Scientist: The target is a DUF5615 domain-containing protein from Streptosporangiaceae, possibly just one domain of it, and the binder is a 92-residue minibinder.

Target sequence: MNGRLLLDEMFPPPLAESLRERGHDVVALVERPGGPGLPDSQVLDLAVAERRCLLTENVRDFEILRARRLHDGHPCAGLLYSGPHRFPRTKTAIGRLIAVLDGLLSEERLPASGQVDWLV

Starting binder: SATIFFNLLPEPTDDPDKVNFILMVVVFRDGKIYGAFVAESTIPITREEFIEILRELKKGIDPERLRRVLSKFMDKDKVDELIDIVQEALDQ

Here is the predicted structure of the unmutated complex.
Amino acid sequence: MNGRLLLDEMFPPPLAESLRERGHDVVALVERPGGPGLPDSQVLDLAVAERRCLLTENVRDFEILRARRLHDGHPCAGLLYSGPHRFPRTKTAIGRLIAVLDGLLSEERLPASGQVDWLV
Amino acid sequence: SATIFFNLLPEPTDDPDKVNFILMVVVFRDGKIYGAFVAESTIPITREEFIEILRELKKGIDPERLRRVLSKFMDKDKVDELIDIVQEALDQ
């Protein structure tokens, strides 16, 4: 992967904008026409189609989706999970999200297709 | 016949030497999800403990092993719920 990241709907456009300013290929779902409110399985399909890792806080739903895809032999994007307690999305905390994601993207350490990792 | 899929995820804590685990178990029957279970550990554990739990679960997720391995780390009611799901899958 070329370090291509898709931000799930809970993440705001300024996060994606800041990461793009740092030279990274990052898109927020809410920046896309038809993106807001898209069902999780379709979000995952979009990530697969665009060869993006998906950053999300929604561990339960995406782990169930991942299990189904692996069981069926279907493609699944890499999943990067963020804990909202450790990485709040508030204005005062967004700088930490930017810094950690910038480092992760610069080091090319996004989880590969079918794999899972946690933002730390 | 049923297929039981599980995953044990190490959720980070503020202590870099400790994680919580998230256990997911999904039962597939006839190509469809028959049941799903997700629960978290009640206490943080070391990474070594996480690896040992994962190693034990990979040996098999039968009811006896689930109770033995998980009882120290999850609420009893959650362990009981998981065992019911797995037992029902095995009884088919």

What is the site like?

Colleague: The binder's strands lie across a target helix bearing R60, E63, I64, A67, R68 and H71, and reach a neighboring patch formed by target W118, V120 and R86. All structures and outcomes here are computed, so none of this is a measurement of binding.

Scientist: Each variant is compared with the best design so far, the reference, which begins as the starting binder. What does F28->W + I33->T do?

Colleague: It comes out behind in the prediction, so it is dropped. Binder F28 lies against target A67, R68 and H71. Tryptophan adds a hydrogen bond to H71 but leaves R68, and the shorter, polar T33 lets go of R68 too. Lost packing on that arginine may be the cost, though either change could be responsible.

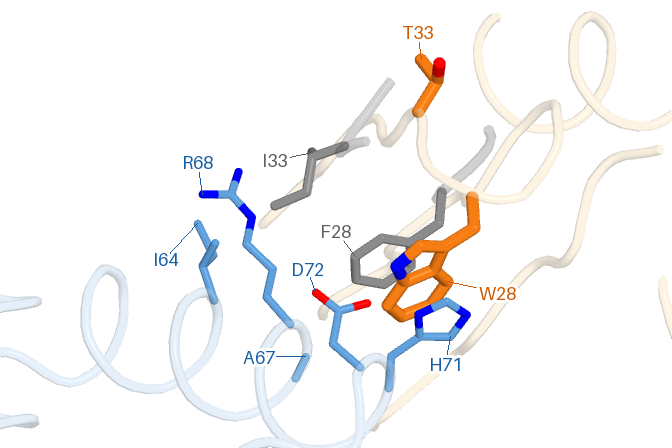
F28->W + I33->T near target A67, R68 and H71, with old side chains gray, new ones orange and target residues blue. Dashes in these pictures mark polar contacts in a single prediction; the discussion ignores those that don't recur across predictions.

Scientist: And F5->L + N7->Q, in the binder's first strand?

Colleague: The modelled interface deteriorates sharply. Leucine only grazes target A67, which the phenyl ring covered, and the longer glutamine hydrogen-bonds to target R66 instead of E63. Their effects cannot be separated.

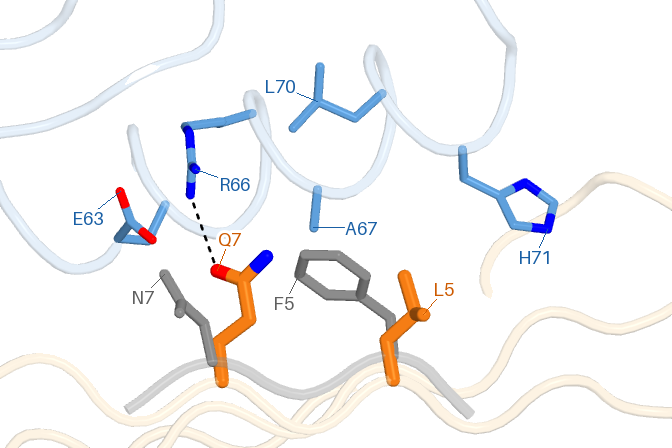
F5->L + N7->Q beside target E63, R66 and A67.

Scientist: What about I22->W, in the second strand?

Colleague: That is computed to be favorable, and it becomes the reference. Isoleucine touched target W118, while tryptophan spans both W118 and V59. Its broad ring plausibly buries more nonpolar surface between the target's helix and strand. Nearby contacts rearrange too: binder L9 gains target V116, for example, while binder P12 leaves R86.

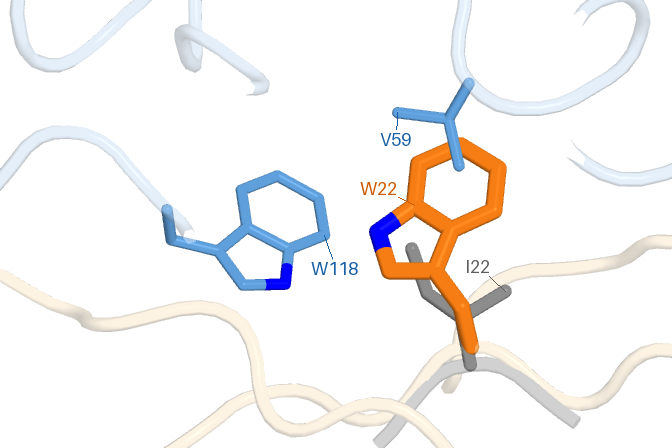
I22->W with target V59 and W118.

Scientist: With W22 in place, how does E11->Y + G31->Q fare?

Colleague: It falls far behind in the prediction. Y11 still rests on target W118, and the binder backbone at 31 still hydrogen-bonds to R68. The losses are elsewhere: binder L9 leaves E63, P12 leaves W118, and D14 loses its salt bridge to R86. The added bulk may unsettle the first strand, but neither change is isolated.

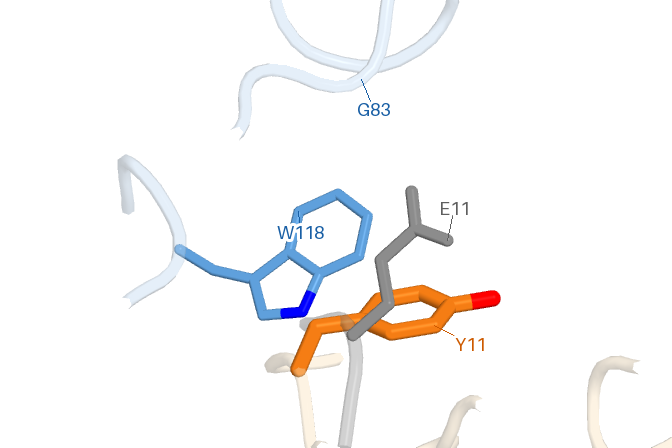
E11->Y next to target G83 and W118.

Scientist: What happens with D14->S + F28->V?

Colleague: The pair is computed to be strongly unfavorable. Uncharged serine cannot form the salt bridge with target R86, and valine reaches only H71, giving up A67 and R68. Binder F5 also comes off A67. Lost charge pairing and lost packing could both contribute.

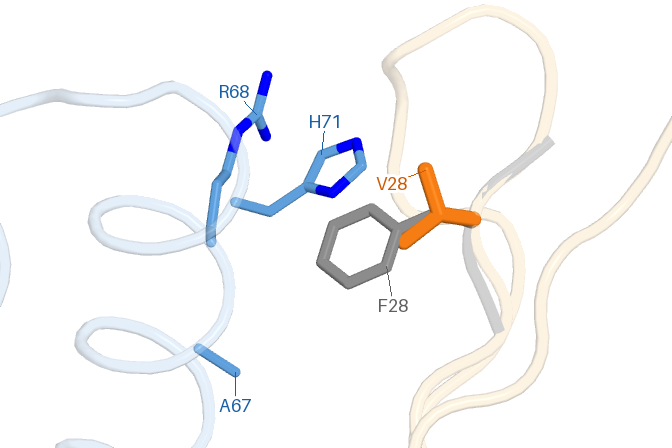
F28->V facing target A67, R68 and H71.

Scientist: And E11->R + V38->I?

Colleague: The modelled interface deteriorates greatly. R11 keeps the contact with target W118 but reverses the charge. In the third strand, binder V38 touched target R60 and I64 and made a backbone hydrogen bond to R60, whereas isoleucine keeps only the R60 packing. Crowding or charge could be at fault.

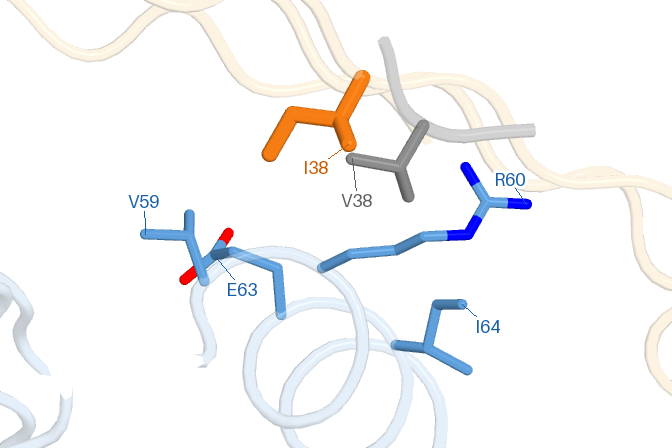
V38->I among target V59, R60, E63 and I64.

Scientist: What does L9->V do alone?

Colleague: It comes out far behind in the prediction. Binder L9 reaches target E63 and V116, while the shorter valine touches W118 instead. Both side chains are hydrophobic, so reach and shape probably matter in this setting.

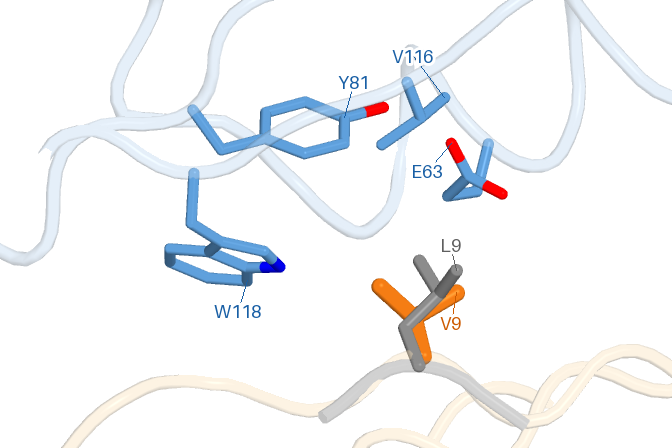
L9->V with target E63, Y81, V116 and W118.

Scientist: How about P12->I?

Colleague: That is computed to be highly unfavorable. The binder's proline sits against target W118 and V120, and isoleucine retains only V120. Proline rings often pack well on aromatic faces and also restrain the backbone, so either property may be what is missed.

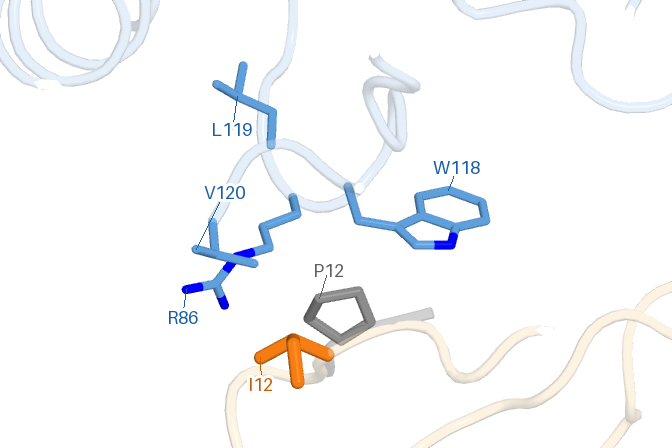
P12->I near target W118 and V120.

Scientist: F28->Y adds just a hydroxyl. What follows?

Colleague: A large deterioration of the modelled interface. Tyrosine hydrogen-bonds to the backbone of target A67 and stays on H71, but no longer packs against A67 or R68. Binder F5 loses A67, and binder K78 ends up near the similarly charged target R60. The new bond apparently cannot repay the disturbed fit.

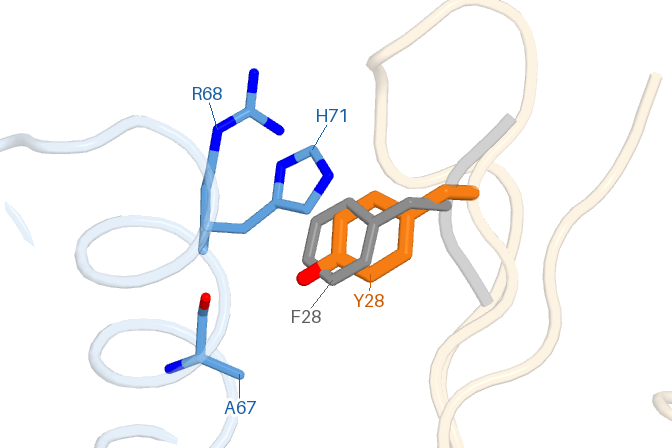
F28->Y alongside target A67, R68 and H71.

Scientist: And removing the ring, with F28->A?

Colleague: This variant lands far behind in the prediction. Alanine makes no lasting contact with the target, and binder F5 moves from A67 to H71. That suggests the ring at 28 both covers the helix and helps hold F5 in position.

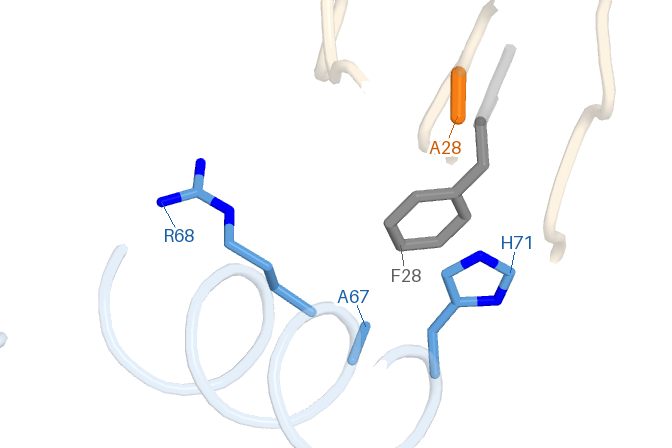
F28->A opposite target A67, R68 and H71.

Scientist: What about E40->P + K76->P?

Colleague: The modelled interface improves, and both prolines join W22 in the reference. Binder position 40 is in the third strand and 76 in the third helix, and neither has a steady target contact before or after. Contacts do not explain the gain, though proline might restrain the binder's shape.

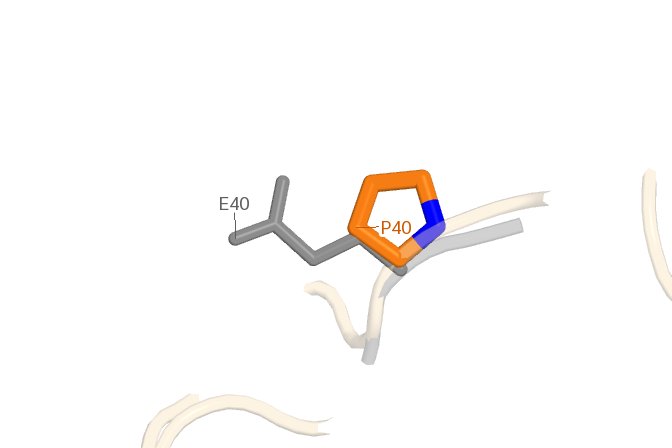
E40->P, with no target residue close enough to be drawn.

Scientist: On that reference, how does T3->V + L9->V do?

Colleague: It is computed to be very unfavorable. Binder position 3 has no persistent target contact with either side chain. L9 now touches target E63, V116 and W118, and valine keeps only W118. This echoes L9->V alone, making it the likelier cause.

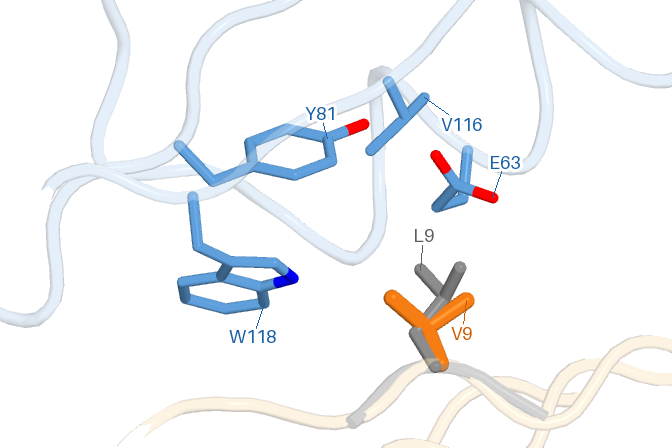
L9->V amid target E63, Y81, V116 and W118.

Scientist: And M24->V + D84->K?

Colleague: That comes out ahead in the prediction, and both changes enter the reference. Binder V24 keeps methionine's contact with target E63 but not A67, while position 84, in the third helix, makes no steady contact either way. Binder F5 gains target L70, and V38 loses its backbone bond to R60. Valine suits strands and may let the sheet settle differently, but the charge reversal could also contribute.

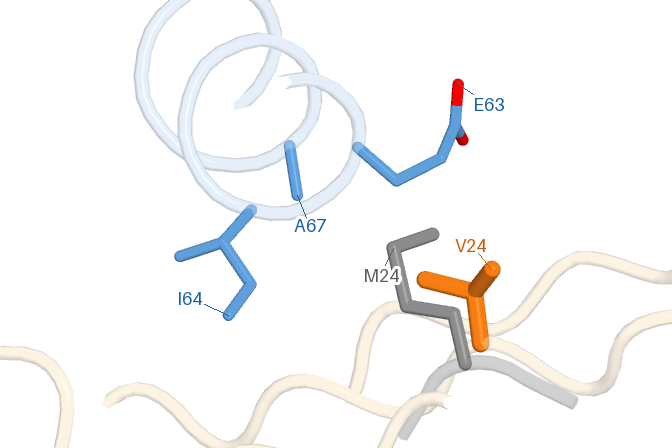
M24->V beside target E63, I64 and A67.

Scientist: What do E11->Q + D14->E bring?

Colleague: The modelled interface is essentially unchanged, so the reference stays. Binder Q11 lies on target W118 as glutamate did, and E14 preserves the salt bridge to R86. At least in combination, a neutral amide at 11 and a longer acid at 14 seem tolerated.

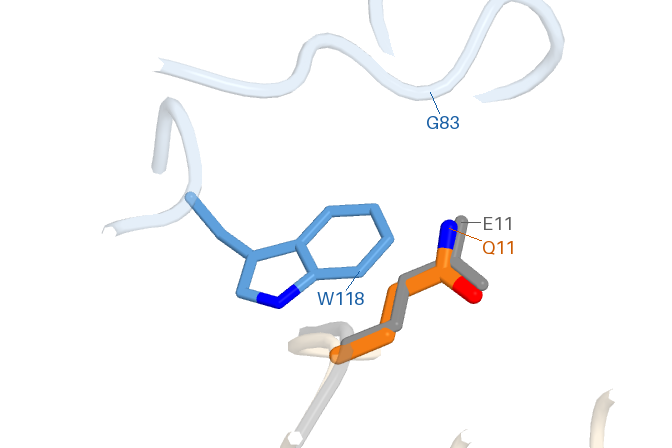
E11->Q near target G83 and W118.

Scientist: How about F5->Y + L9->V?

Colleague: It comes out about level in the prediction and is not adopted. Binder Y5 keeps target A67 but loses L70. V9 loses V116, yet this time holds E63 as well as W118, and binder P10 gains a backbone hydrogen bond to W118. Those contacts may offset the shorter side chain, so valine's cost seems to depend on context, whether that is Y5 or the newer reference.

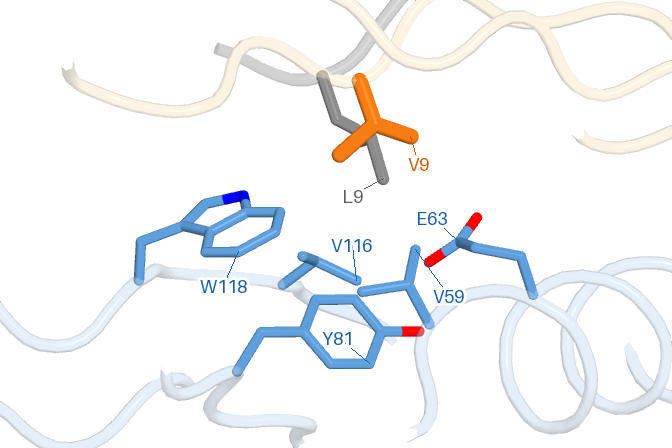
L9->V surrounded by target V59, E63, Y81, V116 and W118.

Scientist: What is the result of F28->L + A36->L?

Colleague: It is computed to be unfavorable. Binder L28 retains only target H71, and L36 touches R68, where alanine sat on I64. The binder shifts on the target, gaining backbone bonds to W118 and R60 while its F5 and V26 come off A67. Less bulk at 28 or more at 36 could drive the shift.

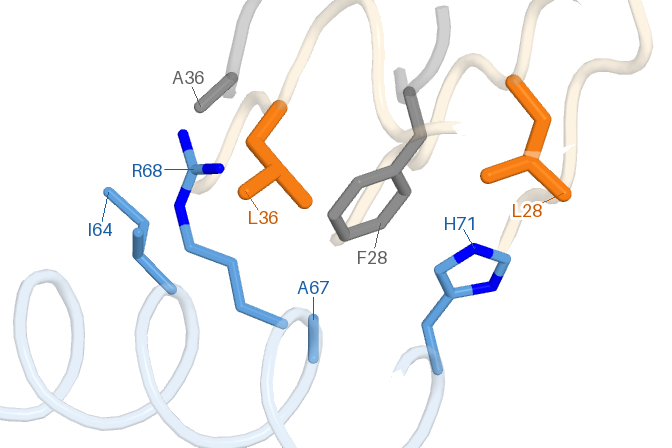
F28->L + A36->L along target I64, A67, R68 and H71.

Scientist: And F28->Y + V38->F?

Colleague: The modelled interface deteriorates severely. Binder Y28 hydrogen-bonds to the backbone of target R68 and packs against R68 and H71, but leaves A67. F38 keeps R60 and trades I64 for V59, which binder W22 loses, so the rings may compete. Since tyrosine alone was already costly in the prediction, F38's share is unclear.

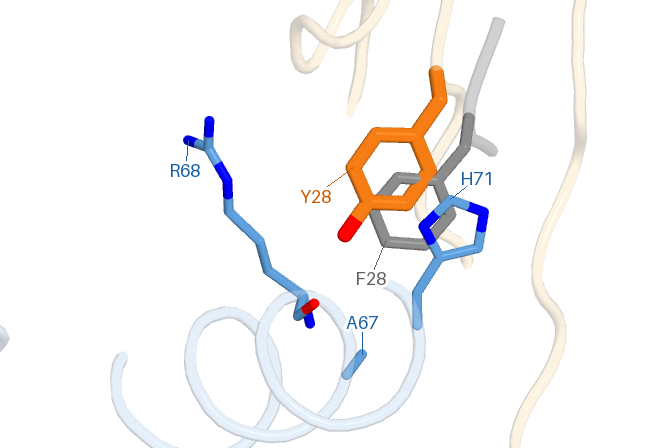
F28->Y next to target A67, R68 and H71.

Scientist: What about F28->T + K32->Q?

Colleague: The pair ends up far behind in the prediction. Small, polar threonine touches only target H71, binder Q32 loses lysine's glancing contact with R68, and binder F5 leaves L70. The missing ring is the likelier cause, given F28->A.

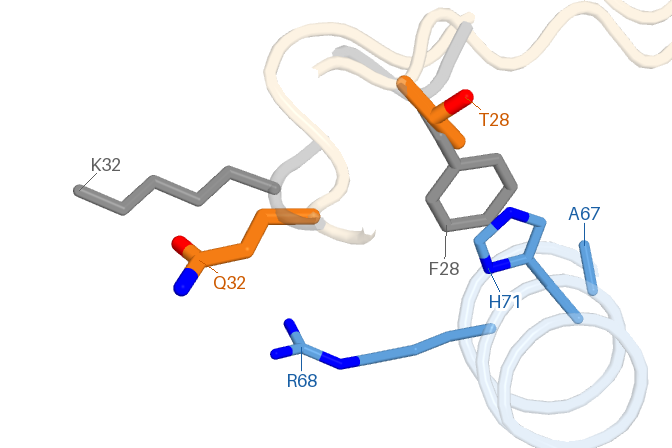
F28->T by target A67, R68 and H71.

Scientist: Which design is best overall?

Colleague: The one carrying I22->W + M24->V + E40->P + K76->P + D84->K. It comes out far ahead of the start in the prediction, with a confidently modelled interface.

Final binder: SATIFFNLLPEPTDDPDKVNFWLVVVVFRDGKIYGAFVAPSTIPITREEFIEILRELKKGIDPERLRRVLSKFMDPDKVDELIKIVQEALDQ

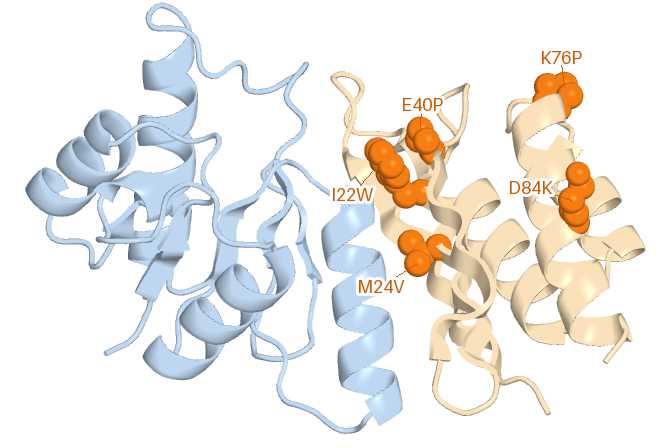
The whole final complex, with the target pale blue, the binder pale orange and side chains that differ from the start as orange spheres.

Scientist: So what does this target want from a binder?

Colleague: The predictions favor closely fitted, mostly nonpolar side chains on a sheet. Single changes give the clearest support for tryptophan at binder 22, bridging target V59 and W118, proline at 12, against W118 and V120, and phenylalanine at 28, across A67, R68 and H71. Every variant replacing F28 falls behind, even when it gains a hydrogen bond. Leucine is the safer choice at 9, where it reaches target V116, although valine is tolerated in one combination.

Paired changes point more tentatively to an aromatic at binder 5 over target A67, an acid at 14 for R86, glutamate or glutamine at 11 on W118, and compact side chains at 24, 36 and 38 along the helix. P40, P76 and K84 belong to favorable pairs without steadily touching the target. The predictions argue against trading packing on the helix for a polar contact, adding bulk at 36 or 38, and pulling the binder's first strand away from target W118 and R86.